Q: The target is a DtxR family transcriptional regulator from Clostridiales bacterium.

Target sequence: MKIREAVENYLEKIYIEIHKKGKVRQADICSAMHYSRPTVSIMLRDLRDKGYIHIDEKGFLSLTEKGTEIAGRVFERHCIIAAVLMFWGVTEETAMEDACKIEHDISDESFESIRKYYQNIKKCNHTDKMQ

Starting binder: GLEELEELIKEVLENGKDFEKLVEAVREKVKEMKNAKEAEIAIYRLLIFLFAQPSDPRRREVKRELIPVLFQILDERRREEAQ

This is the structural model for those sequences.
């Protein structure tokens, strides 16, 4: 896994965990990502030093504005790719896992084509008929 | 706020009813927001909440239908601000 991908994965996971739990510490990230404490500690320190996160004196994590922008972008791309896979019949769990892998490896051009495709399939969605 | 929308999501996931009521409530909430960035934060929170809900076959169907609508609402708000 490239270093940029690892940073993006950590920021996205922190973002999600904060929205789910409200207060998040290193241990929550270890559990959520299934990584060791030393591994996570090194990455969180690096993210803090680079200005992506804050760690308060009680050990609670928050995202800086810079970190939030990256996490949000990655989260949206992840969700859209997963939604397309689900539309094609992939189960939710598999779609989320595969979207994570796909998101990091495709160009902005490819992603924008996927987003446009996804917007168009909404016109044939059962939701539109129920309206 | 968003807690009311989250409760509506749970109800729609549970019984499959009032999907349109939920969609309209989200549209109204997004319309009230100061800017597209606030709408983005709200929609992302709803998406995170939605994916955290149980994933049995019935709820998966509702999730599949709701996700594109949430992004449609966000995209509409973004386009309005860009004009």
């Amino acid at each position: 896994m490239k270093i940029r991908e690892a940073v993006e994965n950590y920021l996205e996971k922190i973002y999600i965990e904060i929205h789910k739990k409200g207060k998040v510490r290193q241990a929550d990230i270890c559990s959520a990502m299934h990584y060791s404490r030393p591994t996570v500690s090194i990455m969180l320190r690096d993210l803090r030093d680079k200005g992506y996160i804050h760690i308060d004196e009680k050990g609670f994590l928050s995202l800086t504005e810079k970190g939030t922008e990256i996490a949000g972008r990655v989260f949206e791309r992840h969700c859209i790719i997963a939604a397309v896979l689900m539309f094609w019949g992939v189960t939710e769990e598999t779609a989320m896992e595969d979207a994570c892998k796909i998101e990091h490896d495709i160009s902005d051009e490819s992603f924008e084509s996927i987003r446009k495709y996804y917007q168009n399939i909404k016109k044939c969605n059962h939701t539109d008929k129920m309206q | 706020g968003l807690e009311e929308l989250e409760e509506l999501i749970k109800e729609v996931l549970e019984n499959g009813k009032d999907f349109e009521k939920l969609v309209e409530a989200v549209r109204e909430k997004v319309k009230e927001m100061k800017n597209a960035k606030e709408a983005e934060i709200a929609i992302y929170r709803l998406l995170i909440f939605l994916f955290a809900q149980p994933s049995d076959p019935r709820r998966r169907e509702v999730k599949r239908e709701l996700i594109p609508v949430l992004f449609q609402i966000l995209d509409e708000r973004r386009r309005e601000e860009a004009q």

A: All structures here, and all judgments of whether binding rises, falls or holds steady, are computed rather than measured.

Q: In the model, do Glu65 to Asp and Gln72 to Glu together tighten or loosen the complex?

A: Neither; the modelled binding is about the same. In binder helix 4, shortening residue 65 removes its faint contact with the target's Asn125, His126, Thr127 and Met130. Glu72 turns a light touch on target Lys122 into a salt bridge, with no net benefit. The starting binder remains the current lead.

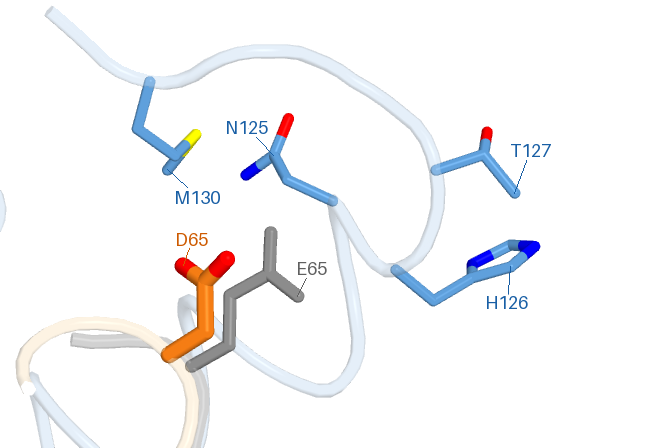
Glu65 to Asp near Asn125, His126, Thr127 and Met130, with the old side chain gray, the new one orange and target residues blue. The close-ups each come from a single predicted structure, whose polar contacts are dashed; the discussion ignores those that don't recur across predictions.

Q: Would an Arg64 to Val variant outcompete the current lead?

A: Plausibly not; the predictions are evenly matched. Arg64, in helix 4, rests against target Met86. Valine reaches Phe87 too, and its backbone hydrogen-bonds to target Tyr118. The binder shifts, gaining some contacts and losing others, and the substitution is not kept.

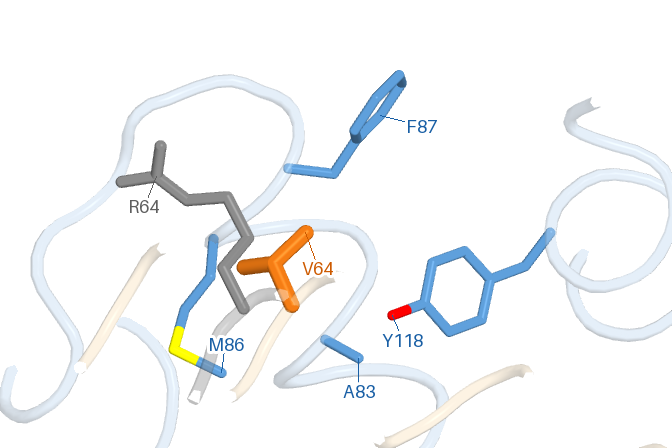
Arg64 to Val beside the target's Ala83, Met86, Phe87 and Tyr118.

Q: Is Ile48 to Tyr harmful or helpful?

A: Very harmful, the prediction suggests. Ile48, in helix 3, nestles among the target's Tyr15, Ile16, His19 and Phe75. Tyrosine hydrogen-bonds to target Lys20 but loses Tyr15 and His19, while binder Leu47 comes away from Phe75. The ring is probably too bulky for this largely hydrophobic site, so isoleucine stays.

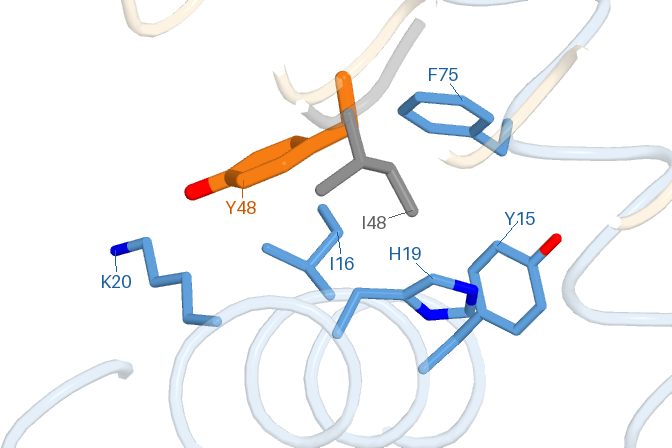
Ile48 to Tyr among the target's Tyr15, Ile16, His19, Lys20 and Phe75.

Q: Could Glu65 to Asp alone give the binder a tighter hold?

A: No, the predicted hold stays similar. Aspartate settles against target Thr127 in place of glutamate's glancing contacts, and binder Phe19 loses that same threonine. The current lead stands.

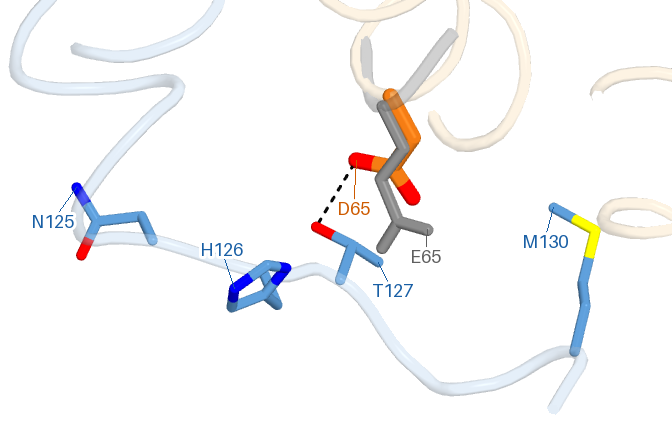
Glu65 to Asp near the target's Asn125, His126, Thr127 and Met130.

Q: Does Val23 to Thr tighten or loosen the modelled complex?

A: Neither. This helix 2 position makes no lasting contact with the target as either residue, which probably explains why adding a hydroxyl matters little. Valine stays.

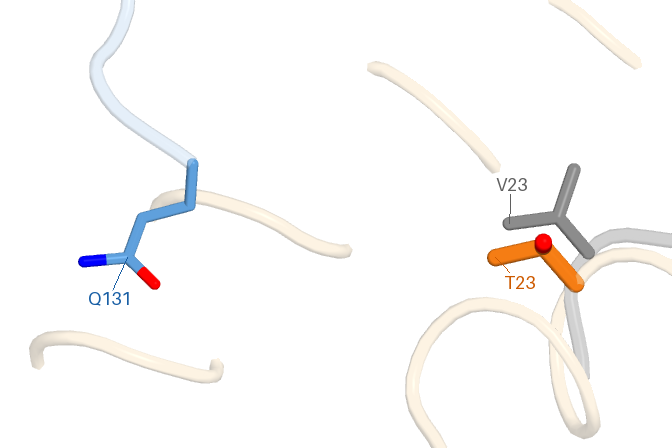
Val23 to Thr, shown with the target's Gln131.

Q: Would Ile41 to Glu outcompete the current lead?

A: Yes, by prediction it plausibly would. Ile41, in helix 3, has no stable contact with the target, whereas glutamate hydrogen-bonds to its Tyr15 and His19. A long polar side chain may suit this edge of the site better than a hydrophobic one. This design becomes the current lead.

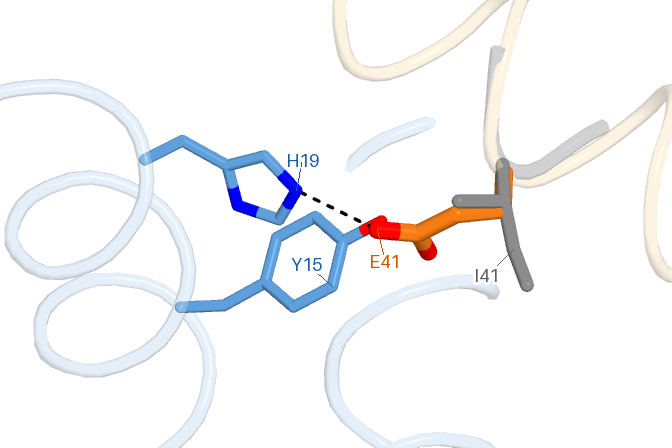
Ile41 to Glu beside the target's Tyr15 and His19.

Q: Is pairing Arg64 to Phe with Ile67 to Ala harmful or helpful?

A: Apparently very harmful to predicted binding. Phe64 keeps target Met86 and adds Ala83, Phe87 and a backbone hydrogen bond to Tyr118, but trimming residue 67 removes its own contact with Met86. The ring may crowd the site, or alanine may leave a gap; this design cannot separate the two. Both are dropped.

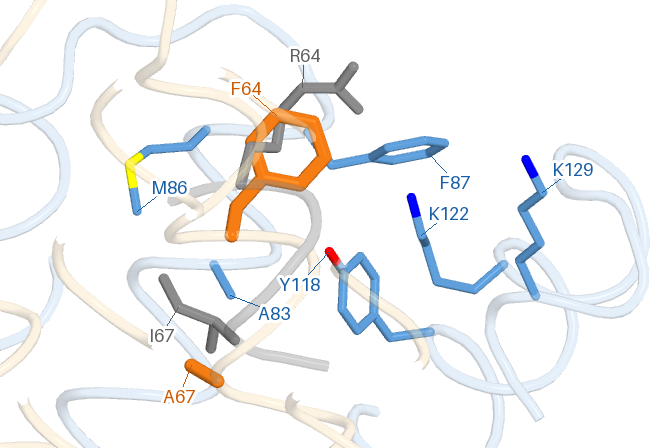
Arg64 to Phe and Ile67 to Ala near the target's Ala83, Met86, Phe87 and Tyr118.

Q: Could Tyr44 to His give a tighter hold?

A: Yes, a tighter hold is predicted. In helix 3, Tyr44 lies against the target's Tyr15, Gly72, Phe75 and Glu76, hydrogen-bonding to Glu76 and the Gly72 backbone. Histidine gives up the backbone bond but links Tyr15 and Glu76 by hydrogen bonds, while binder Glu41 lets go of Tyr15. A smaller ring that can both donate and accept seems to fit better between these polar partners. His44 joins the current lead.

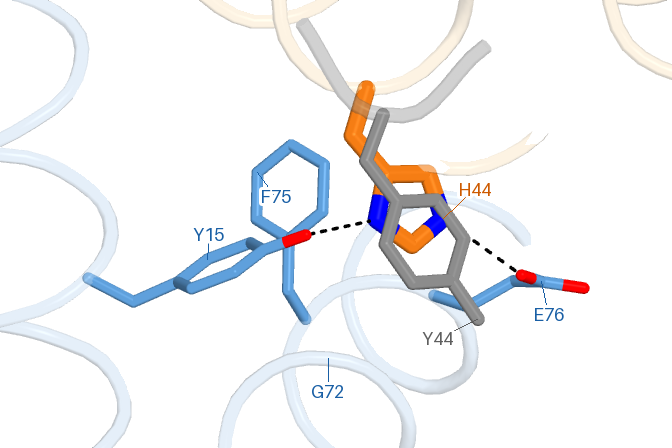
Tyr44 to His among the target's Tyr15, Gly72, Phe75 and Glu76.

Q: Do Arg64 to Val and Glu65 to Asp together tighten or loosen the complex?

A: Neither, in the model. Valine trades arginine's hydrogen bond to the target's Met86 backbone for contact with Phe87 and a backbone bond to Tyr118. Asp65 forms a salt bridge with target Lys122, where glutamate had no firm partner. Losses elsewhere, including binder Arg45 against target His19, may offset these gains. Neither is kept.

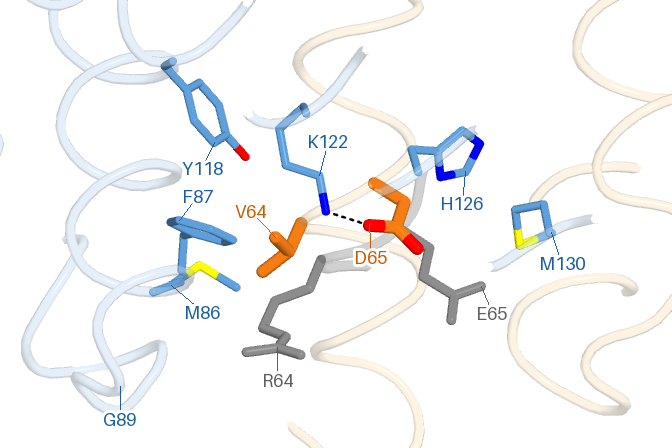
Arg64 to Val and Glu65 to Asp near the target's Met86, Phe87, Tyr118 and Lys122.

Q: Would Gln72 to Tyr outcompete the current lead?

A: No, it is predicted to lose. Glutamine only brushes target Lys122, and tyrosine only brushes Thr127. The ring finds no snug site, though these slim contacts do not really explain the decline. Glutamine stays.

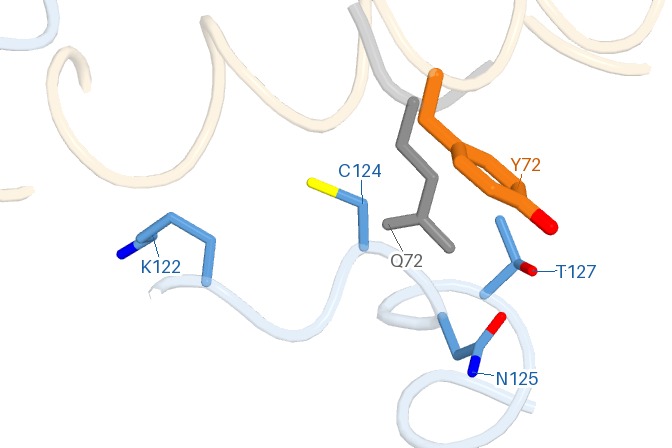
Gln72 to Tyr near the target's Lys122, Cys124, Asn125 and Thr127.

Q: Is combining Arg64 to Val with Pro68 to Ala harmful or helpful?

A: Helpful, going by the prediction. Where arginine engaged target Met86, Val64 now sits among Met86, Phe87, Tyr118 and Lys122, with a backbone hydrogen bond to Tyr118. Ala68 keeps proline's contact with Tyr118 and adds Lys122. Proline strains a helix, so replacing it may let helix 4 seat better. Val64 brought no gain in earlier designs, which points to Ala68 or the pairing, but Ala68 is untested alone. Both enter the current lead.

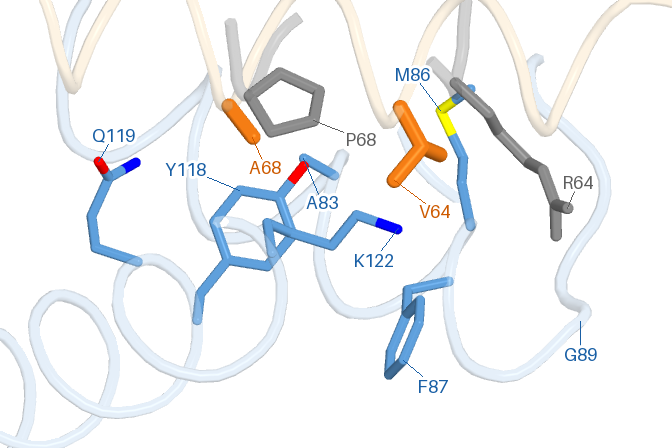
Arg64 to Val and Pro68 to Ala beside the target's Met86, Phe87, Tyr118 and Lys122.

Q: Could Glu20 to Gln with Arg45 to Gln give a tighter hold?

A: No, the computed hold is similar. Residue 20, in helix 2, loses only a faint contact with target Thr127. Gln45 lies against target His19 as arginine did and adds a hydrogen bond to its backbone, so the positive charge seems dispensable. The current lead is unchanged.

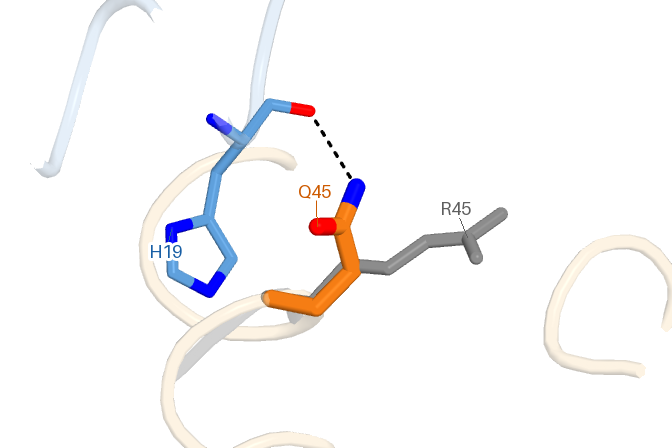
Arg45 to Gln beside the target's His19.

Q: Does Arg60 to Asn tighten or loosen the complex?

A: Neither, as modelled. Arg60, in helix 4, touches the target's Met86 and Gly89 and hydrogen-bonds to the Gly89 backbone. The shorter asparagine keeps only Met86, suggesting that reaching the Gly89 loop adds little. Arginine stays.

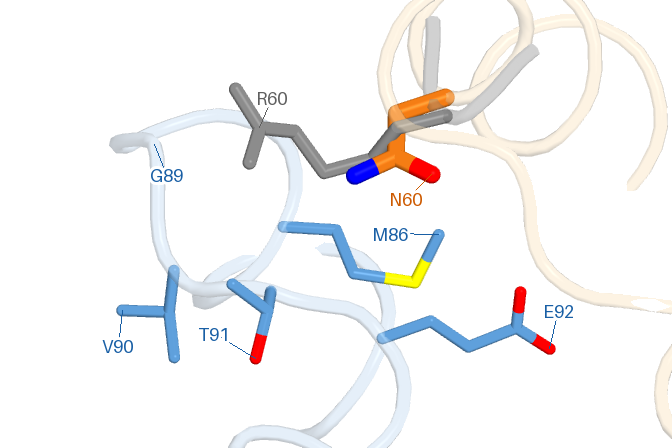
Arg60 to Asn near the target's Met86, Gly89, Val90 and Glu92.

Q: Would Phe51 to Tyr outcompete the current lead?

A: Plausibly not; they look level in the prediction. Phe51, in helix 3, rests on the target's Cys79 and Met96. Tyrosine keeps both, adds Ala82 and Met86, and hydrogen-bonds to the Cys79 backbone. The cost of taking its hydroxyl out of water may cancel those gains. Phenylalanine stays.

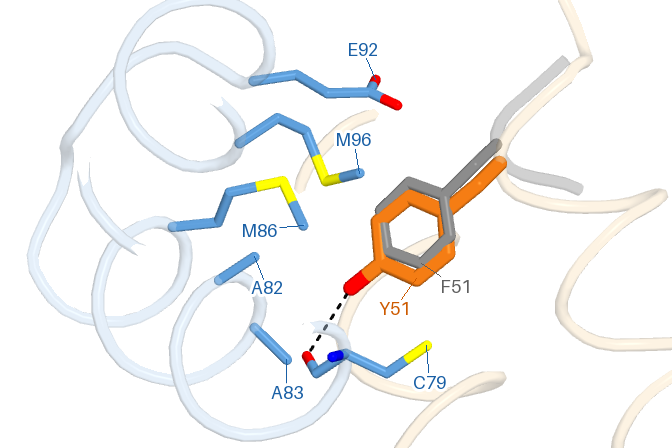
Phe51 to Tyr among the target's Cys79, Ala82, Met86 and Met96.

Q: Is Glu41 to Arg with Glu65 to Gly harmful or helpful?

A: Neither, apparently, for predicted binding. Glu41 by now only grazes target His19, and arginine does the same. Gly65 gives up the salt bridge glutamate has formed with target Lys122. Unless the effects cancel, neither that bridge nor the sign of the charge at 41 matters much. Neither substitution is carried forward.

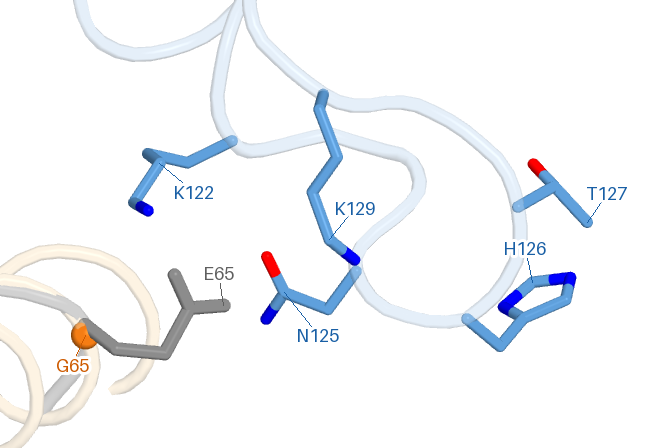
Glu65 to Gly near the target's Lys122, Asn125, His126 and Thr127.

Q: Could Val69 to Ala give a tighter hold?

A: No, the expected hold is much the same. Neither side chain at this helix 4 position stays in contact with the target, so trimming it presumably changes little. Valine stays.

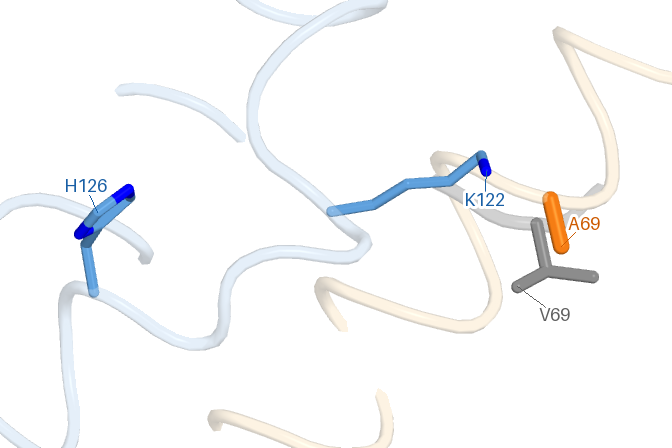
Val69 to Ala, shown with the target's Lys122 and His126.

Q: Does Glu61 to Asp tighten or loosen the modelled complex?

A: Neither. Glu61, in helix 4, just skims target Lys129, and the shorter aspartate loses even that. The contact seems too marginal to matter, and glutamate stays.

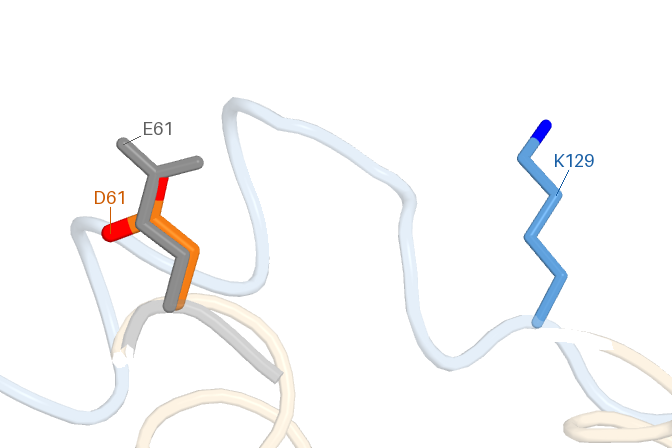
Glu61 to Asp near the target's Lys129.

Q: Which design comes out best overall?

A: The one carrying Ile41 to Glu, Tyr44 to His, Arg64 to Val and Pro68 to Ala. It is predicted to bind far better than the starting binder, and its interface is modelled with confidence.

Final binder: GLEELEELIKEVLENGKDFEKLVEAVREKVKEMKNAKEAEEAIHRLLIFLFAQPSDPRRREVKVELIAVLFQILDERRREEAQ

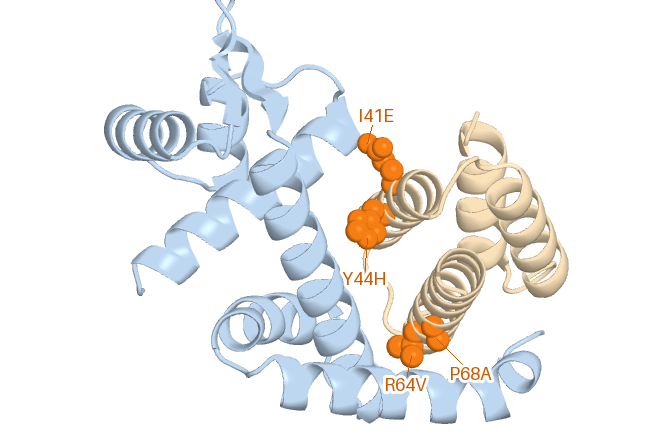
The whole final complex, with the target pale blue, the binder pale orange and the side chains that differ from the start as orange spheres.

Q: What does this target want from a binder?

A: The predictions favor two helices presenting closely fitted hydrophobic side chains with polar partners alongside. On binder helix 3, they favor histidine at 44 between the target's Tyr15 and Glu76, a compact hydrophobe at 48 against Ile16, His19 and Phe75, and a long polar residue at 41. Leu47 and an aromatic ring at 51 cover target Cys79.

On helix 4, they favor small residues together at 64 and 68, valine and alanine, against the target's Met86, Phe87, Tyr118 and Lys122. Binder Ile67 meets target Ala83, and Phe71 meets Cys79 and Ile80. Binder Lys63, Asp75 and Arg78 form salt bridges with target Glu92, Arg115 and Glu76, respectively, though these positions and Phe71 were never varied.

The predictions argue against tyrosine at 48 or 72, and against combining Phe64 with Ala67. Extra hydrogen bonds or salt bridges to target Lys122 do not reliably help, and the substitutions tried at peripheral positions 20, 23, 61, 65 and 69 make little predicted difference.